The surface this nanobody covers is a helical face of maleylpyruvate isomerase from Pseudonocardiaceae, where hydrophobic patches lie among charged side chains. All structures and binding outcomes here are computed predictions, not laboratory measurements.

Target sequence: MTIENAPIEAVFDAHRRLGTVIAGLTDDQVGEPSVLPGWTRGHVLAHIANVTTAMARQAENEGTKVEPYPGGRPARDAAIEADSGRSADEHRAAIDTAVTRLAKAWDGVRDWNAPVTYRDGTLRDTAYAVWREVEIHTFDLDLAPVRWSPEFCDHVVEFLAQRVPDGVRLTLVATDDSREWTLGSGEAVEVRGELNDIARWLAGREPKGTLTGEPPVLNPWL

Starting nanobody: QVQLQESGGGLVQAGGSLRLSCAASGRTFLINAMGWFRQAPGKEREFVAAVGWFIPDTYYADSVKGRFTISRDNAKNTVFLQMNSLKPEDTAVYYCAGGLGLFKLNSESDVDYWGKGTQVTVSS

Predicted complex (target, then binder):
């Protein structure tokens, strides 16, 4: 029996939530702005498909470090722009292709601790990366209400703890859940709010509800 | 992997009914859609019906609309095809199909897992 601690089911559940959100997407909606400056919904969808494919490529090459995007960041950015103008049906098809490839690649993984190029980490880290990319960018589409699971919010807080500025000891208190975190060190600051609003704020997205306390200005995201 | 097992085929007179079942086993959480294709002797396999597992869409081939109904039992990972008003033209091997894609299961290229098939024969 292989011991797995990668969020495999959570990632596929995230893609299914994306699928629900875009099942009725129209061509006109594809061309409309997302919550990300300068990106239409088509850009966001192209990125989701391409990052899912890039992480499938990591799993397909288990045991050999390969670049997630052949041609590096310029090629990645060019592909997003080129693919952004797809029709809604073409975007849905591209996501189906990417999800199918990921599922087959992950079924073949033998060692989730295998080293990868991505952040000099492990194959498991690429699964967490896909999870973040799909969940957060489904929100960025601005097509439907999005609610992140408590487990995803845990991951967001842990992954983005580095955004706490130097000299701040930040206590995060969920008002609709028992969760609480203390991050960083220095002057004590408390931020309170619903769990999803805390996670959205850490991810650089506007919370739907009110955060109380004195939320600090966060360091840039990687 | 995923395994698909059909049952419920057989011989029936024109105008009659049959109900096909297909049970999925293995890593069933990977399946986003299930459905049915059929292949008559000497013909290419053709789409019959599909239902999404998480996006609740049903699709039917034009030749079966109004006569066939696809349904599912999520607790048993099972899909059913209720076939009414059967015609001799419905005679075929019926294959259960499973797909990993989120949106469509209406062509052979969409299918990732096939059952072994069950024979349906409609006599005049």
């Amino acid at each position: 029996m292989t011991i797995e601690n990668a969020p495999i089911e959570a990632v596929f559940d995230a893609h299914r939530r994306l699928g629900t959100v875009i099942a009725g997407l129209t061509d006109d909606q594809v061309g409309e702005p997302s919550v990300l400056p300068g990106w239409t919904r088509g850009h966001v969808l192209a990125h989701i498909a391409n990052v899912t494919t890039a992480m499938a490529r990591q799993a397909e090459n288990e045991g050999t470090k390969v670049e997630p995007y052949p041609g590096g960041r310029p090629a990645r950015d060019a592909a997003i722009e080129a693919d952004s103008g797809r029709s809604a049906d073409e975007h849905r098809a591209a996501i189906d292709t990417a999800v199918t490839r990921l599922a087959k690649a992950w079924d073949g993984v033998r060692d989730w601790n295998a080293p990868v190029t991505y952040r000099d980490g492990t194959l498991r880290d690429t699964a967490y990366a896909v999870w973040r990319e799909v969940e957060i960018h489904t929100f960025d589409l601005d097509l439907a209400p999005v609610r992140w699971s408590p487990e995803f919010c845990d991951h967001v807080v842990e992954f983005l703890a580095q955004r706490v500025p130097d000299g701040v000891r930040l206590t995060l208190v969920a008002t609709d859940d028992s969760r609480e975190w203390t991050l960083g060190s220095g002057e004590a600051v408390e931020v309170r709010g619903e769990l999803n609003d805390i996670a959205r704020w850490l991810a650089g997205r506007e919370p739907k509800g009110t955060l109380t306390g004195e939320p600090p200005v966060l360091n840039p995201w990687l | 992997q995923v395994q698909l097992q059909e049952s419920g085929g057989g011989l029936v007179q024109a105008g009659g009914s049959l109900r096909l079942s297909c049970a999925a086993s293995g890593r069933t959480f990977l399946i986003n859609a299930m459905g049915w294709f059929r292949q008559a002797p000497g013909k290419e396999r053709e789409f019959v019906a599909a239902v999404g597992w998480f996006i609740p869409d049903t699709y039917y081939a034009d030749s079966v609309k109004g006569r066939f109904t696809i349904s599912r039992d999520n607790a048993k990972n099972t899909v059913f095809l209720q076939m009414n008003s059967l015609k001799p033209e419905d005679t075929a091997v019926y294959y259960c199909a499973g797909g990993l894609g989120l949106f469509k299961l209406n062509s052979e290229s969409d299918v990732d897992y096939w059952g072994k098939g069950t024979q349906v024969t409609v006599s005049s």

Numbering is sequential along each chain, with no antibody scheme. In the binder's first loop, CDR1, Phe29 and Leu30 cover target Ile8, Glu9 and Phe12, while Asn32 hydrogen-bonds to target Arg16. CDR2 lays Phe54 and Ile55 along the same helix, and CDR3 reaches the helix carrying target Asp96. Each design is made from, and compared with, the incumbent, meaning the best design so far.

Ile31Phe is expected to hurt badly. Binder Ile31 only grazes target Arg16, yet with phenylalanine there the nanobody cannot be placed reliably. The ring may be too bulky for this part of CDR1.

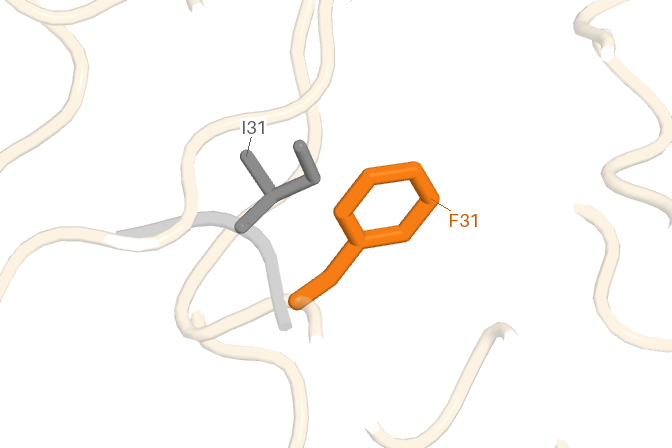
Ile31Phe, with no target residue near enough to draw; close-ups show the old side chain in gray, the new in orange and target residues in blue. These views use one predicted model apiece and draw its polar contacts as dashes; only those that persist from model to model count as bonds in the text.

With Ala33Thr, computed binding stays about level. Neither side chain at this CDR1 position keeps a contact with the target, and the starting design remains the incumbent.

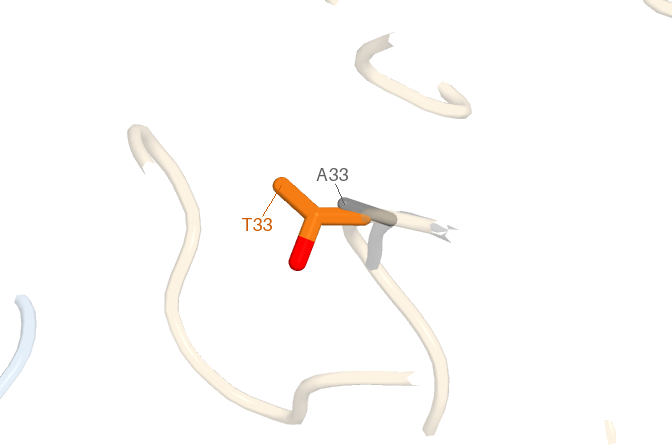
Ala33Thr, with no target residue in drawing range.

Phe103Glu makes little predicted difference. In CDR3, Phe103 rests against target Gly19, Ile22, Arg92 and Asp96, with a backbone hydrogen bond to Asp96. Glutamate keeps none of this, but the nanobody shifts, and its Phe29 trades target Glu9 and Arg16 for Phe12, Ala103 and Asp107. That rearrangement may offset the loss. The mutation is not kept.

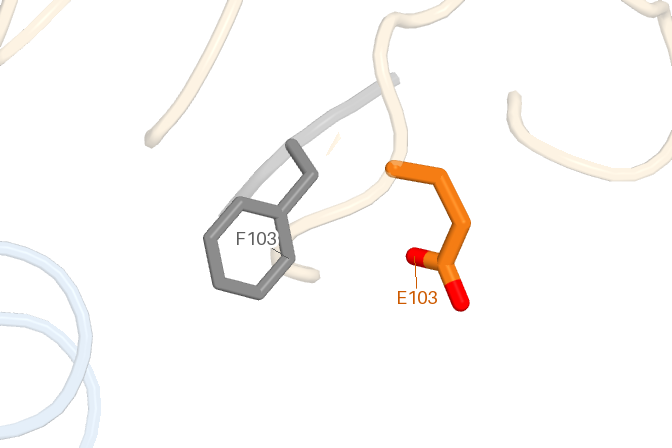
Phe103Glu, with the old binder laid onto the new pose and no target residue close enough to draw.

The predicted effect of Asn32Asp is strongly negative. Binder Asn32 hydrogen-bonds to target Arg16, and although aspartate might seem a natural partner for arginine, no dependable complex emerges. Repulsion from nearby target Asp96 is one possible cause.

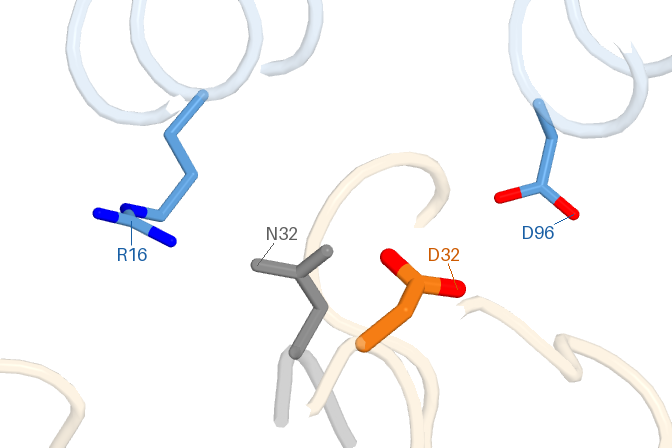
Asn32Asp beside target Arg16 and Asp96.

Arg27Ala/Leu102Gly/Asp112Asn sends computed binding far down. Binder Arg27 and Asp112 form salt bridges with target Asp107 and Lys104, respectively, while binder Leu102 lies against target His15 and Arg16. Removing the charges and the leucine side chain together leaves the placement uncertain, and no one mutation can be blamed.

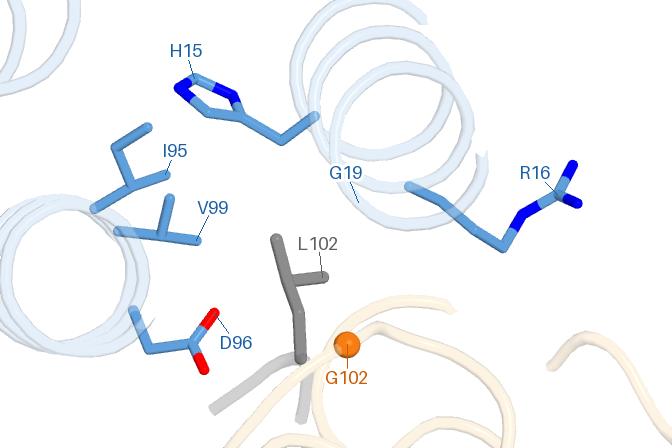
Leu102Gly among target His15, Arg16, Asp96 and Val99.

Leu30Tyr/Asn32Leu/Leu100Tyr is computed to be highly unfavorable. Binder position 30 loses target Phe12, leucine at 32 cannot make the side-chain hydrogen bond to target Arg16, and Tyr100 keeps target Thr100 and Lys104 but loses Ala103. The nanobody moves, bringing its Ile31 and Trp53 onto target Phe12, apparently without making up the difference.

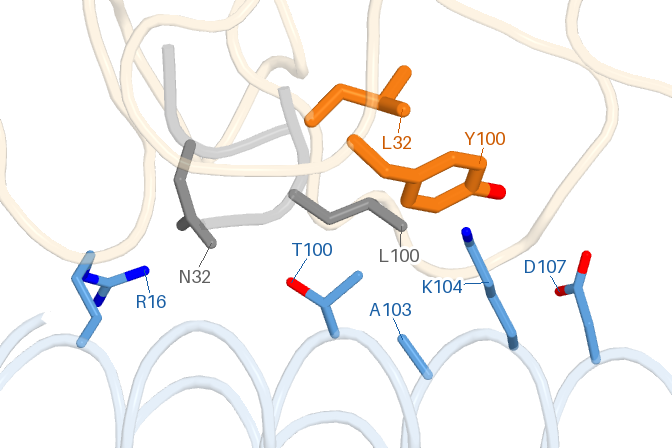
Leu100Tyr/Asn32Leu with target Arg16, Thr100, Ala103 and Lys104.

Computed binding goes down with Phe29Leu. The binder's leucine still touches target Glu9 and preserves the backbone hydrogen bond to Arg16, but it no longer reaches Ile8. This end of the helix seems to suit an aromatic ring better.

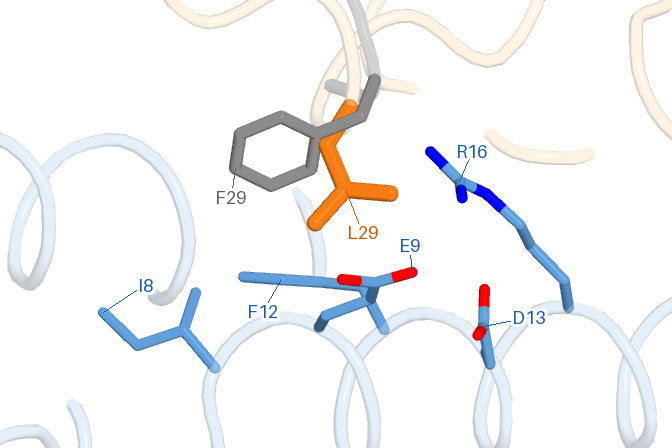
Phe29Leu facing target Ile8, Glu9, Phe12 and Arg16.

Phe103Asn is expected to hurt a great deal. The binder's ring bridges two helices, touching target Gly19 and Ile22 on one and Arg92 and Asp96 on the other. With small, polar asparagine, no credible arrangement is found. Glutamate also gives up the ring, so the difference may be that only the glutamate variant settles into an alternative pose.

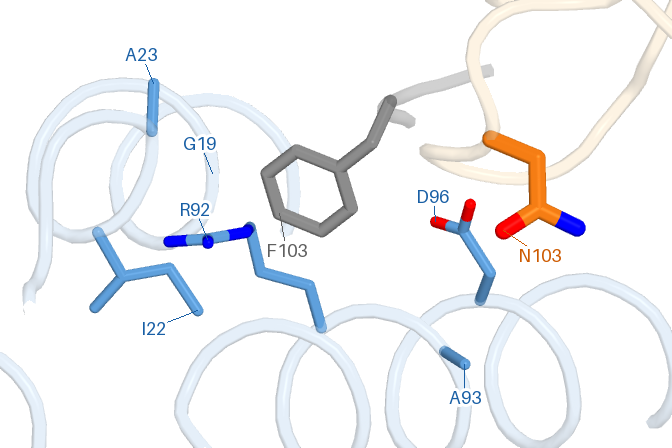
Phe103Asn laid onto the earlier design's pose, near target Gly19, Ile22, Arg92 and Asp96.

Gly52Ile is expected to help, and this design becomes the incumbent. Neither residue at this CDR2 position holds a contact with the target, but binder Leu102 now meets target Val99. The benefit is presumably indirect: a branched side chain in place of flexible glycine may brace the neighboring loops.

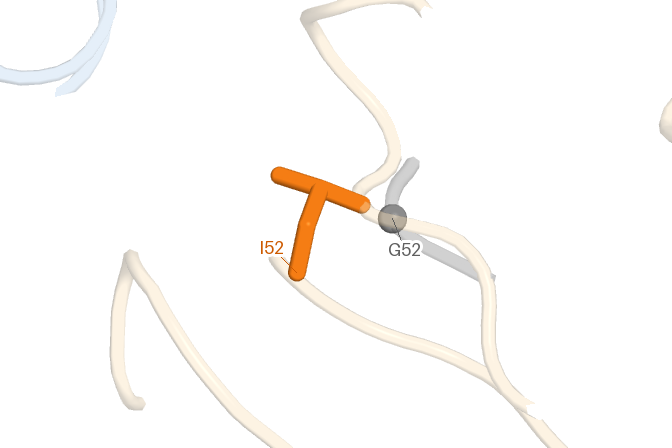
Gly52Ile, with no target residue near enough to show.

For Gly101Glu, the predicted effect is sharply negative. Glycine in CDR3 only brushes target Asp96 and Thr100, whereas glutamate presses its negative charge against that of Asp96. Binder Leu102 also loses target His15, Arg16 and Val99. Repulsion probably disturbs the loop, outweighing new contacts made by binder Ile31 and Phe54.

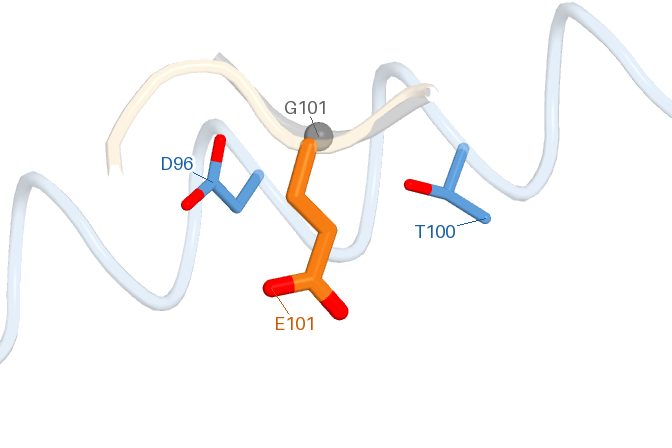
Gly101Glu next to target Asp96 and Thr100.

Ala33Thr, now made alongside Ile52, is computed to be favorable and joins the incumbent. The threonine still has no lasting contact, but binder Phe103 extends its packing to target Ala23. Since the same mutation is neutral in the starting design, its value may depend on how Ile52 arranges the loops.

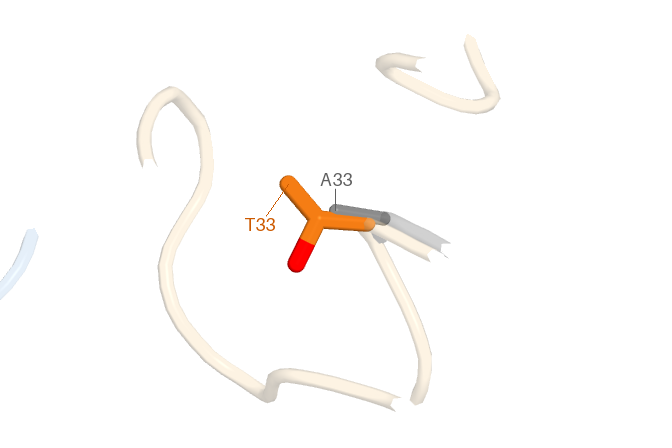
Ala33Thr, with no target residue close enough to appear.

Lys104His leaves computed binding essentially unchanged. The binder's Lys104, in CDR3, hardly reaches target Asp96, while histidine hydrogen-bonds to it and lies against target Arg92 and Ala93. Meanwhile, binder Phe29 loses a contact with target Phe12 that it has in the incumbent. Gains and losses may cancel, and lysine stays.

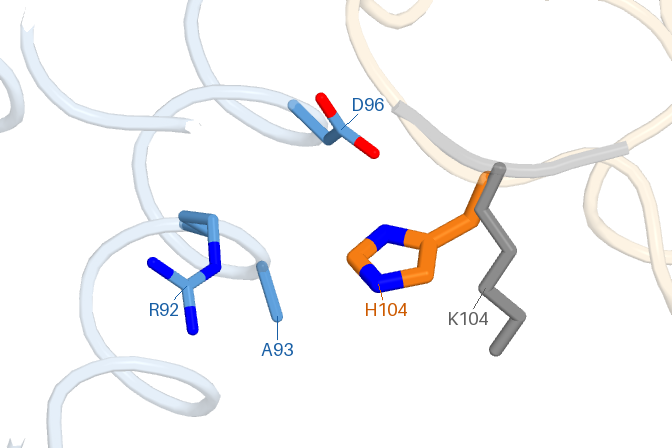
Lys104His near target Arg92, Ala93 and Asp96.

Phe29Trp/Asn32Asp/Ile55Leu is expected to hurt severely. The original binder residues span the helix from target Ile8 through Arg16 to Thr20, and their replacements yield no trustworthy pose. Asn32Asp is very damaging alone in the starting design and could be enough here, so little can be concluded about its companions.

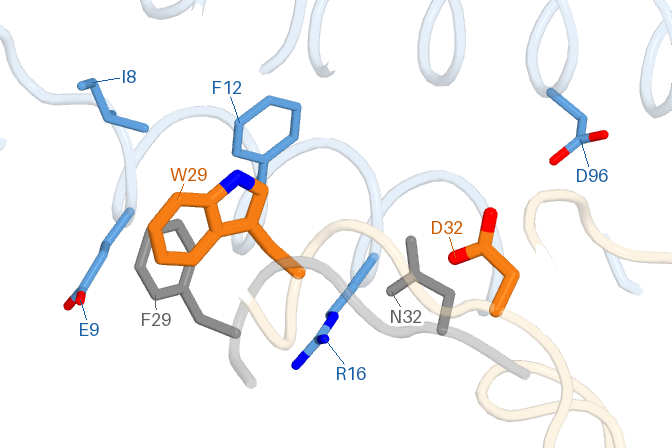
Phe29Trp/Asn32Asp with target Ile8, Glu9, Phe12, Arg16 and Asp96.

Phe54Gln has a negative predicted effect. In the incumbent, this CDR2 ring covers target Arg16 and Gly19, but glutamine keeps only Arg16. Binder Asn32 and Leu102 also stop packing against that arginine, suggesting that the ring helps organize the residues around it.

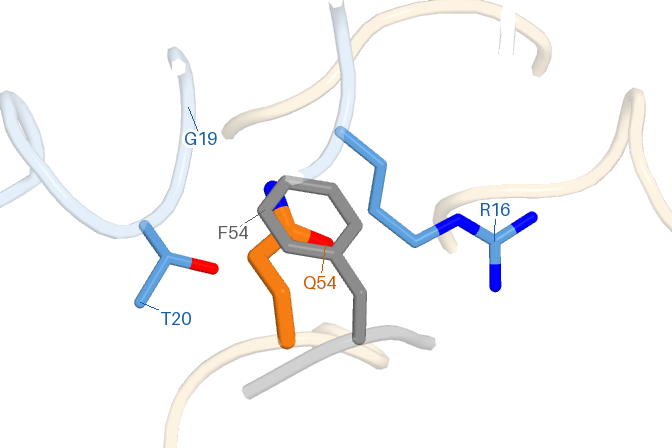
Phe54Gln alongside target Arg16, Gly19 and Thr20.

With Phe54Met, computed binding also falls. Methionine retains target Arg16 and Gly19, yet binder Asn32 loses its packing against Arg16 and binder Phe103 its hydrogen bond to target Asp96. As both a polar and a hydrophobic flexible chain fall short, the flat, rigid ring is probably what matters.

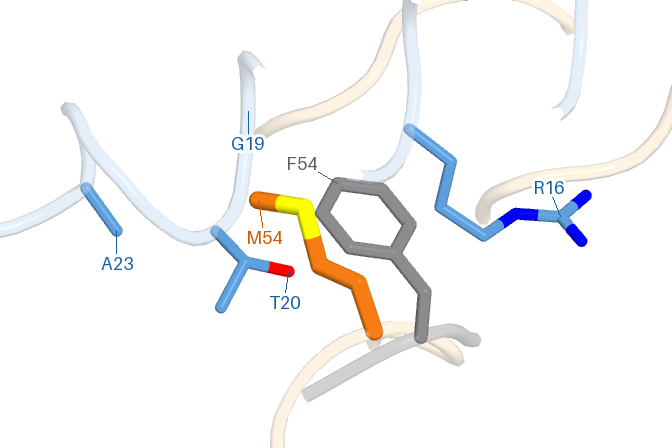
Phe54Met alongside target Arg16, Gly19, Thr20 and Ala23.

Phe29Tyr/Ile31Leu/Trp53Leu raises computed binding, and all three mutations enter the incumbent. Like phenylalanine, binder Tyr29 covers target Ile8, Glu9 and Phe12 and keeps the backbone hydrogen bond with Arg16. Binder Leu31 still only skims that arginine, and position 53 has no persistent contact before or after. The contacts do not explain the gain, and no mutation can be credited alone.

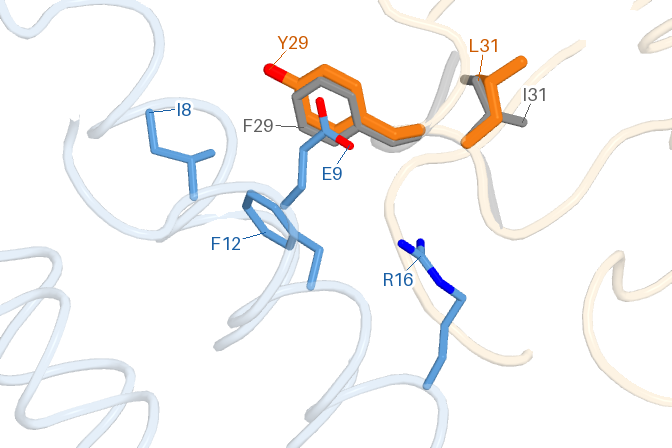
Phe29Tyr/Ile31Leu with target Ile8, Glu9, Phe12 and Arg16.

Phe54Lys/Ile55Val/Phe103Gly is computed to be very unfavorable. These binder positions together cover target Arg16, Gly19, Thr20, Ile22, Ala23, Arg92 and Asp96, and after the change the nanobody has no well-defined position. Losing two rings and placing a positive charge beside target Arg16 could both contribute, though the effects cannot be separated.

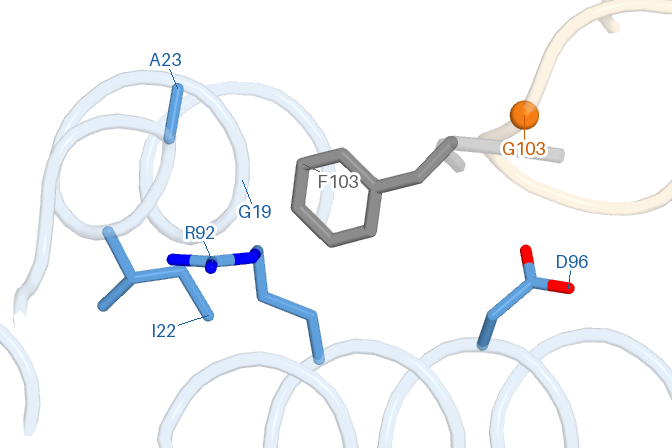
Phe103Gly near target Gly19, Ile22, Ala23, Arg92 and Asp96.

The best design overall carries Phe29Tyr/Ile31Leu/Ala33Thr/Gly52Ile/Trp53Leu. Its computed binding is far better than that of the starting nanobody, and its interface is predicted with confidence.

Final nanobody: QVQLQESGGGLVQAGGSLRLSCAASGRTYLLNTMGWFRQAPGKEREFVAAVILFIPDTYYADSVKGRFTISRDNAKNTVFLQMNSLKPEDTAVYYCAGGLGLFKLNSESDVDYWGKGTQVTVSS

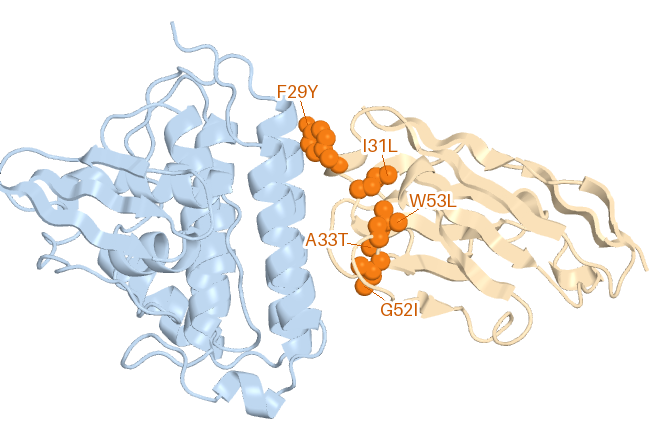
The whole final complex, with the target in pale blue, the binder in pale orange and the side chains that differ from the start as orange spheres.

Against this target, the predictions favor a binder that surrounds target Arg16 with a neutral hydrogen-bonding asparagine at 32, a phenylalanine at 54 and a leucine at 102. They favor phenylalanine or tyrosine at binder position 29, over target Ile8, Glu9 and Phe12, and, in this pose, phenylalanine at 103 to span the two helices. Binder Leu30, Ile55 and Leu100 add hydrophobic packing, and Arg27 and Asp112 supply salt bridges, although these, like Leu102, are never changed alone. Positions without direct contacts count too: isoleucine at 52 is favored, as is threonine at 33 in its company, perhaps because they shape the loops. The predictions argue against a negative charge at binder positions 32 or 101, a bulky ring at 31, leucine at 29, a flexible chain at 54 and a small side chain at 103.